Engineer: The target is a Nudix hydrolase domain-containing protein: MSDSPHQLIADVAQVLLRTNGAALCVRCALDAALAPGQLTVVGGHLEVGEPLDHAARREAMEEVGVLITAEQQEFCGLIHHHDSDGGLDRITAVFVAQSWTGEPYNAEPHKHEGLFWVPMERPSPDCHPYTATIFHMLTHGPSYRAINWPAGGAR

The starting design is a 70-residue minibinder: MKRLSKSEKEAALSSLDAVLDAIESSSNSDDLKWYANALLRALKRLEKQGVEGAKSRIKRLEELIEKIDQ

Backbone model:
Amino acid sequence: MSDSPHQLIADVAQVLLRTNGAALCVRCALDAALAPGQLTVVGGHLEVGEPLDHAARREAMEEVGVLITAEQQEFCGLIHHHDSDGGLDRITAVFVAQSWTGEPYNAEPHKHEGLFWVPMERPSPDCHPYTATIFHMLTHGPSYRAINWPAGGAR
Amino acid sequence: MKRLSKSEKEAALSSLDAVLDAIESSSNSDDLKWYANALLRALKRLEKQGVEGAKSRIKRLEELIEKIDQ
């Protein structure tokens, strides 16, 4: 029995949402370790000493080159991902913005093949499953999801 | 692997100018360091791709970051 606190990976997702219901996605490079060739929303890991909301806004600047202020950002929920292969679970804090400064562009062309606006109600089939989960959370709820758990863990 | 086209580089720099102006005009310094550092990295990527004008914007932003730290 471990006496240490359980550890998990924390990351963020920052959805940029147009008034027509389309959300901004990036297409991951074909050689990506996660989601090769698939569509994901802006997101990534925390940096040292970084609050979740700051991390989400920073990732938007790094990946698509826009400024999101705290007043433009809303917290939407948490997704707890179980790692069925025995690795660390992951908590993703999901945020949304409906306005920003600048126009999104592919700011990390070594990681991403391009940007795409995807209707959340009809996600593209090449969306990664985590992207589809985020879209469902934003359109239908609930604001907390536990996914990829053995029987009895998922909600 | 993917490189921005010339028109994409020009649009990116113009868009980041709008971001830089917004940061400079803000009276709220709470989060400016986070935005400024991310913008600095974005401008340095454009400089690495040979975007003319990125260096002067980097210098301008570095000066803003220094003021935020005061």
């Amino acid at each position: 029995m471990s006496d240490s606190p359980h550890q998990l990976i924390a990351d963020v997702a920052q959805v940029l949402l147009r008034t027509n219901g389309a959300a901004l996605c990036v297409r991951c490079a074909l050689d990506a370790a996660l989601a090769p060739g698939q569509l994901t929303v802006v997101g990534g890991h925390l940096e040292v000493g970084e609050p979740l909301d700051h991390a989400a806004r920073r990732e938007a600047m790094e990946e698509v080159g826009v400024l999101i202020t705290a007043e433009q950002q809303e917290f939407c929920g948490l997704i707890h991902h179980h790692d069925s292969d025995g690795g660390l679970d992951r908590i993703t804090a999901v945020f949304v913005a409906q306005s920003w400064t600048g126009e999104p562009y592919n700011a990390e062309p070594h990681k991403h093949e391009g940007l795409f606006w995807v209707p959340m109600e009809r996600p593209s089939p090449d969306c990664h499953p985590y992207t589809a989960t985020i879209f469902h959370m934003l359109t239908h709820g609930p604001s907390y999801r536990a996914i990829n758990w053995p029987a009895g863990g998922a909600r | 692997m993917k490189r921005l086209s010339k028109s994409e580089k020009e649009a990116a720099l113009s868009s980041l100018d709008a971001v830089l102006d917004a940061i400079e005009s803000s009276s709220n310094s709470d989060d400016l360091k986070w935005y400024a550092n991310a913008l600095l990295r974005a401008l340095k990527r454009l400089e690495k791709q040979g975007v003319e004008g990125a260096k002067s914007r980097i210098k301008r932003l570095e000066e803003l970051i220094e003021k935020i730290d005061q």

Where does it sit?

Analyst: Every structure and outcome here is computed, and none is measured by experiment. The binder's opening loop lies against target Y105, N106, P109 and E113. Helix 1 runs past target Y105, G65, T101 and L67. Helix 2 covers the target helix bearing H54, R57, R58, M61 and E62.

Engineer: Binder A12, in helix 1, rests against target Y105. Does binding get worse or better with A12G?

Analyst: Far better, by prediction, so this mutant becomes the running best. G12 only grazes Y105, but binder S15 now meets that ring. Binder W34 trades target E50 for R57 and R58, while binder Y35 loses R57. Removing the methyl may let the binder settle differently.

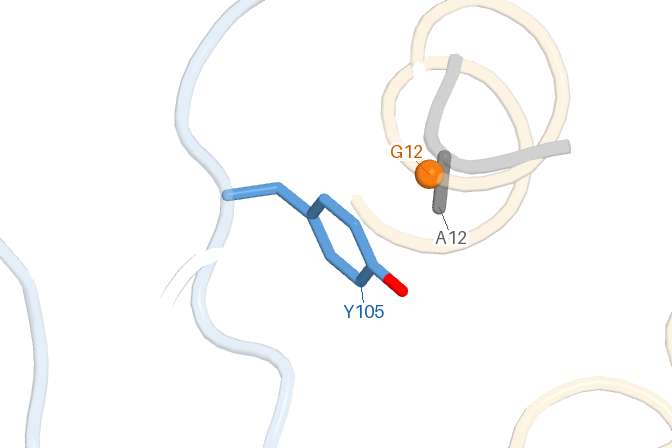
A12G beside target Y105, with the old side chain gray, the new one orange and target residues blue. The close-ups each come from a single predicted structure, whose polar contacts are dashed; some don't hold up in repeat predictions, and the text doesn't count them.

Engineer: Binder V19, in helix 1, nestles among target M61, L67 and T101. Is V19L a weaker or stronger partner?

Analyst: Far weaker, the prediction says. No reliable pose emerges, so its contacts are unknown. Leucine may be the wrong shape for the space valine fills.

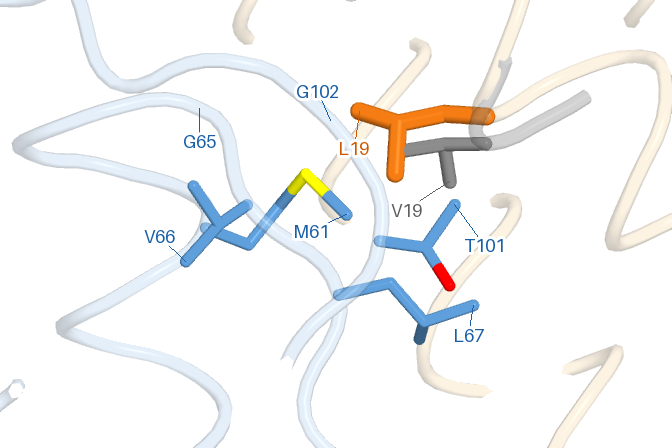
V19L with target M61, G65, V66, L67, T101 and G102.

Engineer: Binder A38, in helix 2, touches target M61. Does A38L help or hurt?

Analyst: It is predicted to help, making A12G+A38L the running best. L38 keeps M61 and reaches target R58, though binder K2 loses some packing against target E113. The longer side chain probably covers more of the methionine and the arginine's nonpolar stem.

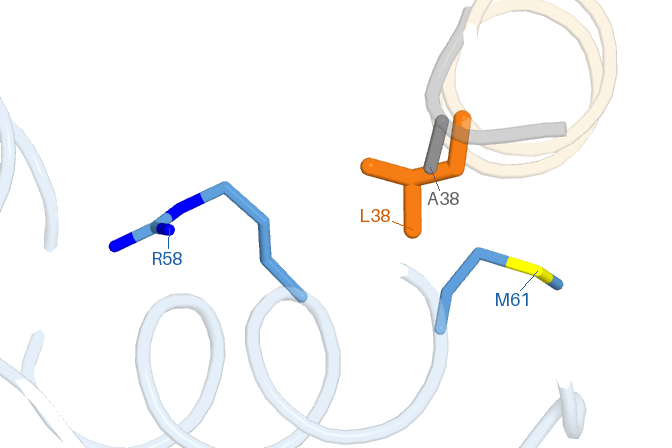
A38L with target R58 and M61.

Engineer: Binder R45, in helix 2, just brushes target M61 and E62. Should I prioritize R45K?

Analyst: No particular reason to; predicted binding is about unchanged, so R45 stays. Lysine keeps the positive charge and hydrogen bonds to the E62 backbone, but that bond may do little more than replace one to water.

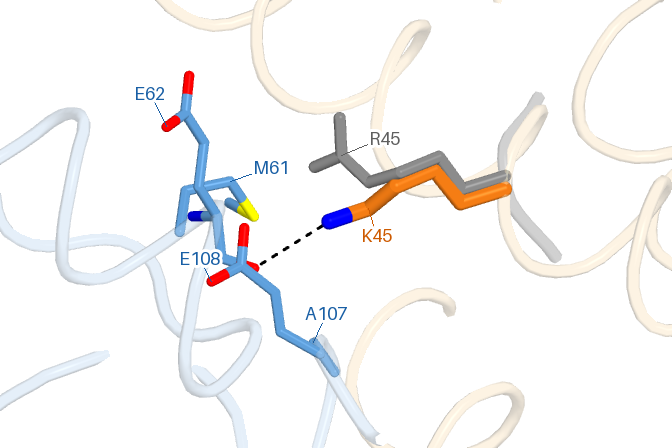
R45K with target M61, E62, A107 and E108.

Engineer: Binder E8, in helix 1, skims target Y105 and N106. Is E8N worse at binding than the running best?

Analyst: Yes, it is computed to be worse. N8 skims those two plus target A107 and P109. Binder M1 gains target F116 and V118, and binder K2 makes a backbone hydrogen bond with target W117, but binder L4 loses P109. The opening loop seems to rearrange, and its added contacts bring no net benefit.

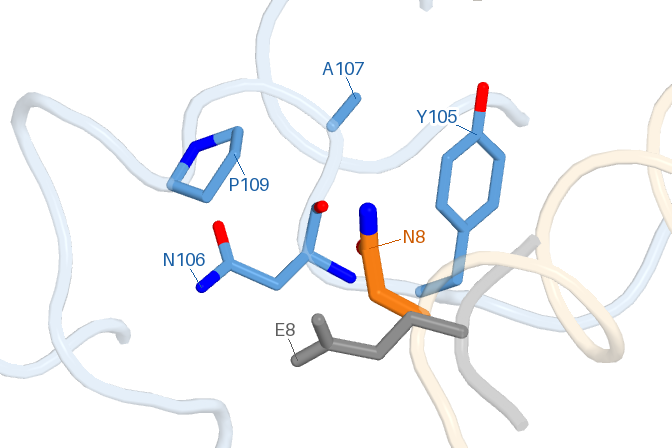
E8N with target Y105, N106, A107 and P109.

Engineer: Binder A11, in helix 1, hardly reaches target Y105. Does A11R outperform the running best?

Analyst: No, they are predicted to perform alike, and A11 stays. Arginine makes the same faint contact, so its extra length probably extends into solvent.

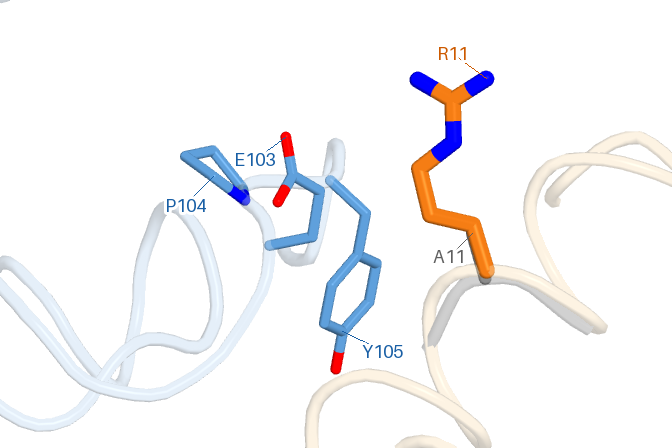
A11R with target E103, P104 and Y105.

Engineer: Binder L16, in helix 1, lies against target G65 and Y105. Is binding worse or better with L16I?

Analyst: Far worse, as modelled. I16 holds no stable contact with the target, although binder L39 gains target M61 and binder R41 forms a salt bridge with target E47. Isoleucine has leucine's volume but branches nearer the backbone, so it likely cannot reach the same surface.

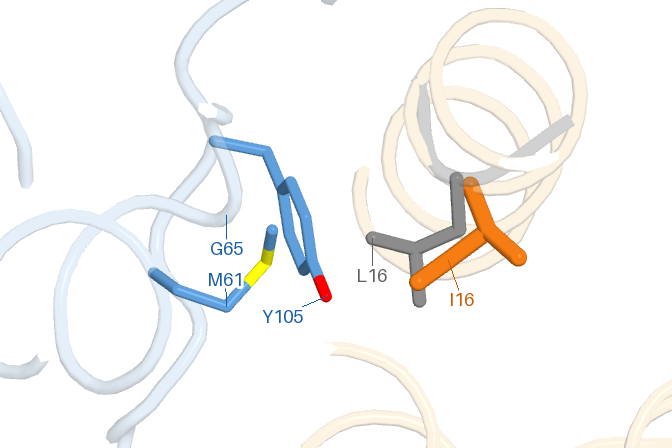
L16I with target M61, G65 and Y105.

Engineer: Binder D31, in helix 2, forms a salt bridge with target R57. Does D31Y make a weaker or stronger partner?

Analyst: A far weaker one is predicted, with no dependable pose. Losing the negative charge opposite R57 is a plausible cause, though the ring's bulk could also matter.

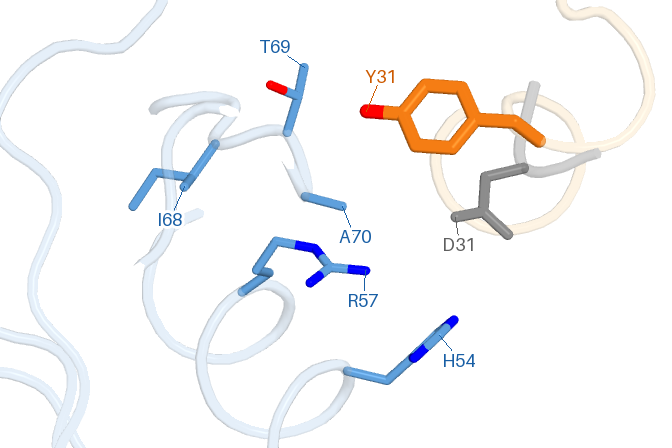
D31Y laid onto the earlier design's pose, with target H54, R57, I68, T69 and A70.

Engineer: Binder V19 still touches target M61, L67 and T101. With A38L now present, does V19L help or hurt?

Analyst: It hurts predicted binding badly again. This time there is a pose, and L19 touches the same residues. Binder R41 gains the bridge to target E47, but binder S15 loses target G102 and binder L16 loses target G65. The extra carbon may prop helix 1 away from the surface.

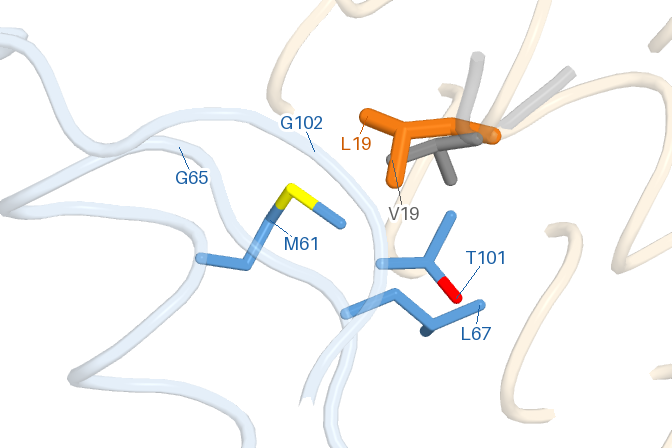
V19L with target M61, G65, L67, T101 and G102.

Engineer: Binder L4, in the opening loop, leans on target P109. Should L4N be a priority to make?

Analyst: No, deprioritize it; expected binding falls. N4 finds no lasting contact. A short polar amide is probably a poor replacement for leucine against proline's nonpolar ring.

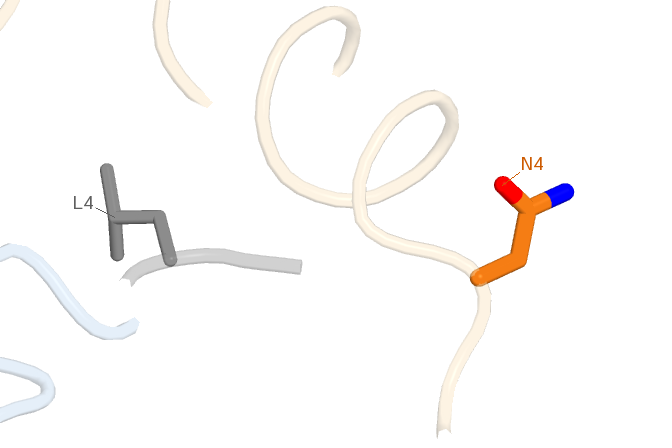
L4N, with the old binder laid onto the new pose and no target residue near enough to draw.

Engineer: Binder Y35, in helix 2, touches target L67 and T69 and hydrogen bonds to the backbone of target A70. Is Y35A worse than the running best?

Analyst: No, it is predicted to be about equivalent, and the swap is not kept. A35 retains only L67, which suggests that the ring and its hydrogen bond add little overall.

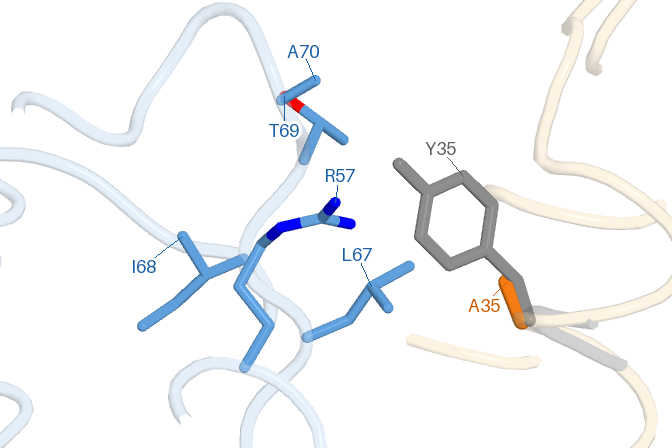
Y35A with target R57, L67, I68, T69 and A70.

Engineer: Binder G12 only grazes target Y105. Does G12W outperform the running best?

Analyst: No, it underperforms by a wide margin in the prediction. W12 presses against target Y105 and A107, and binder R41 bridges to target E47. However, binder S15 loses its hydrogen bond to the target G65 backbone and its packing on target G102 and E103. The large ring may wedge the helix outward.

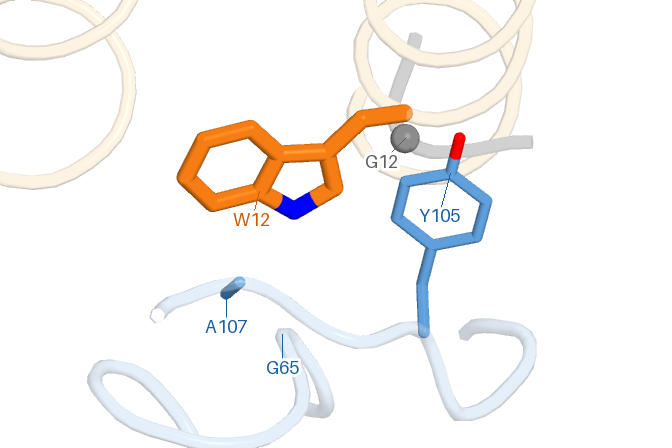
G12W with target G65, Y105 and A107.

Engineer: Binder L46, in helix 2, sits against target Y105. Does binding get worse or better with L46Q?

Analyst: Worse, by computation. Q46 hydrogen bonds to Y105, and binder R41 again gains target E47. These polar contacts apparently do not repay the loss of nonpolar packing on the ring.

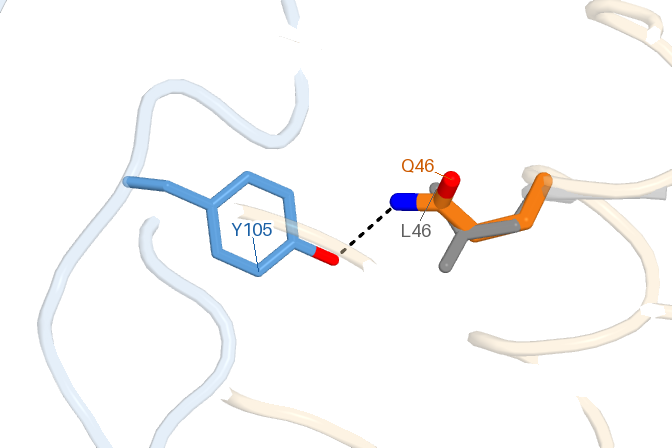
L46Q with target Y105.

Engineer: Binder K2, in the opening loop, lies along target P109 and H110 and forms a salt bridge with target E113. Is K2Y a weaker or stronger partner?

Analyst: Weaker, as modelled. Y2 keeps only P109. Lysine probably suits this spot because its flexible stem can pack while its charged tip meets the glutamate.

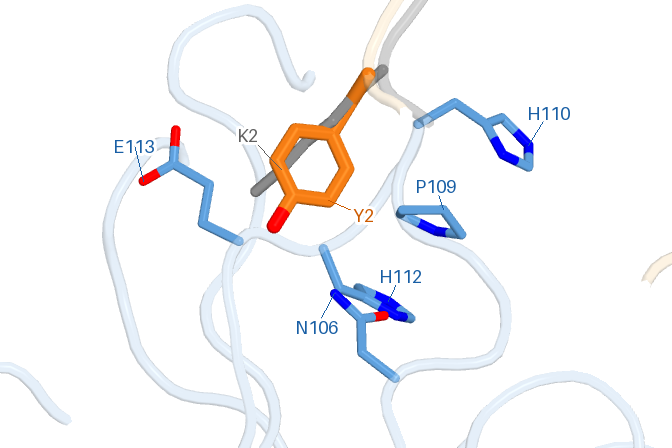
K2Y with target N106, P109, H110, H112 and E113.

Engineer: Back at binder G12, with its faint touch on target Y105, does G12I help or hurt?

Analyst: Neither, in the prediction, so glycine stays. I12 settles against Y105, while binder L4 loses target P109 and binder S15 loses target G102 and its bond to target G65. The new packing may offset those losses. Since isoleucine is tolerated, size alone cannot explain glycine's advantage over alanine.

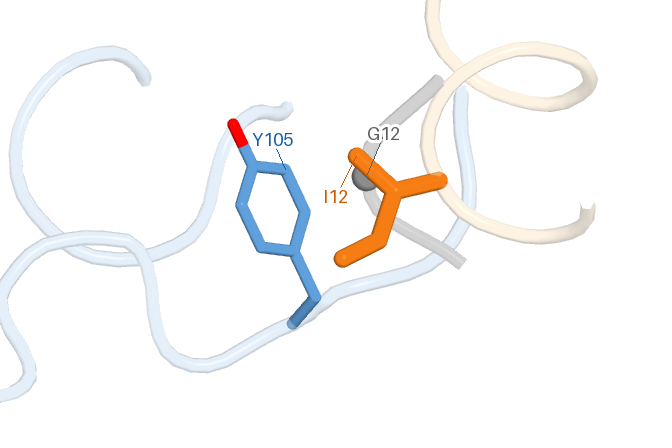
G12I with target Y105.

Engineer: Should I prioritize G12K, replacing that same glycine beside target Y105?

Analyst: No, deprioritize it; predicted binding falls sharply. K12 lies against Y105, and the mutant loses the same contacts as G12I, so contacts do not explain the difference. Partly burying a charge is one possible cost.

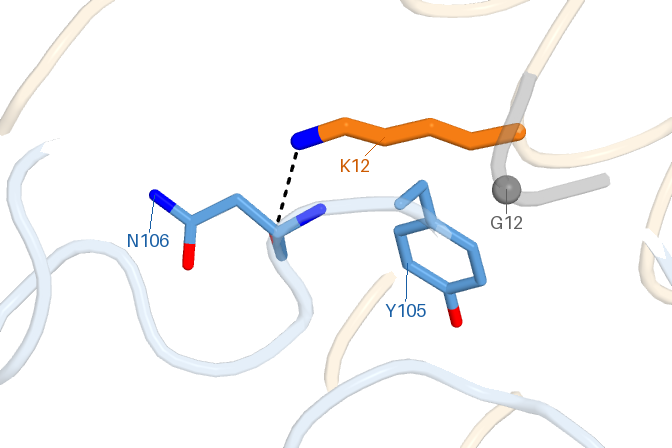
G12K with target Y105 and N106.

Engineer: Binder A18, in helix 1, lightly brushes target T101 and G102. Is A18D worse than the running best?

Analyst: Yes, it is expected to bind worse. D18 brushes the same residues, so the contacts offer no explanation. Aspartate favors helices less than alanine does, which may contribute.

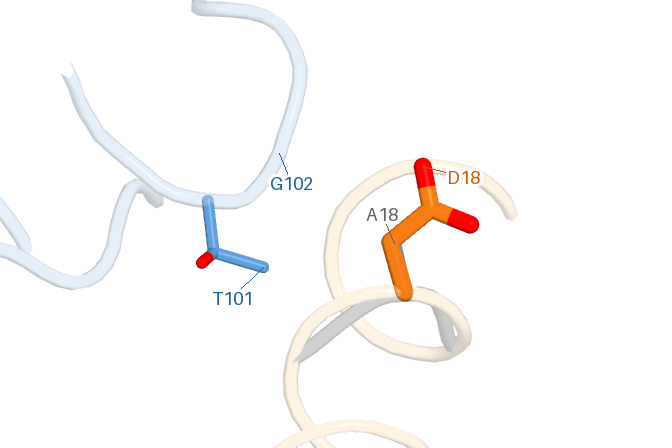
A18D with target T101 and G102.

Engineer: Binder Y35 still meets target L67, T69 and the A70 backbone. Does Y35E outperform the running best?

Analyst: Yes, it is predicted to outperform it, and the swap is kept. E35 holds L67 and forms a salt bridge with target R57. Binder A11 now rests on target Y105 and binder I23 on L67, while binder S15 loses packing on target G102 and E103. Alanine here changes little, so the gain likely comes from the charge pair more than from removing the ring.

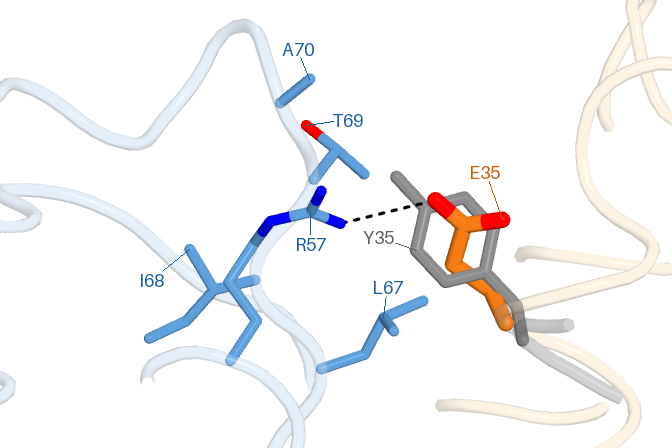
Y35E with target R57, L67, I68, T69 and A70.

Engineer: Which design is best overall?

Analyst: A12G+Y35E+A38L, which has a confidently modelled interface and is predicted to bind far better than the start: MKRLSKSEKEAGLSSLDAVLDAIESSSNSDDLKWEANLLLRALKRLEKQGVEGAKSRIKRLEELIEKIDQ

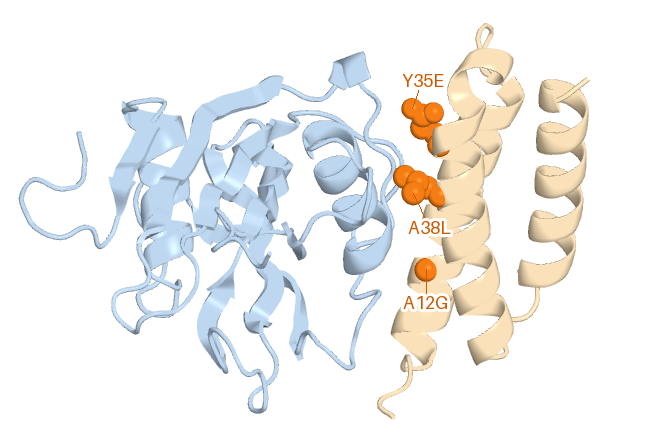
The whole final complex, with the target pale blue, the binder pale orange and the side chains that differ from the start as orange spheres.

Engineer: What does this target want from a binder?

Analyst: Along helix 1, the predictions favor a close fit: leucine at 16 against target G65, and valine at 19 against target L67 and T101. Binder S15 hydrogen bonds to the target backbone, though no swap tests it. At binder position 12, beside target Y105, they favor glycine, with isoleucine doing about as well.

On helix 2, they favor leucine at 38 over target R58 and M61, leucine at 46, and glutamate at 35 opposite target R57. Aspartate at 31 is preferred to tyrosine, although its salt bridge is absent from the final model. Binder W34, also untested, covers target H54, R57 and R58. In the opening loop, they favor lysine at 2 for target E113 and leucine at 4 for target P109. Binder positions 11 and 45 tolerate the swaps tried.

The predictions argue against alanine, tryptophan or lysine at 12, even the conservative swaps L16I and V19L, polar replacements at 4, 18 and 46, and the charge-removing swaps at 2, 8 and 31.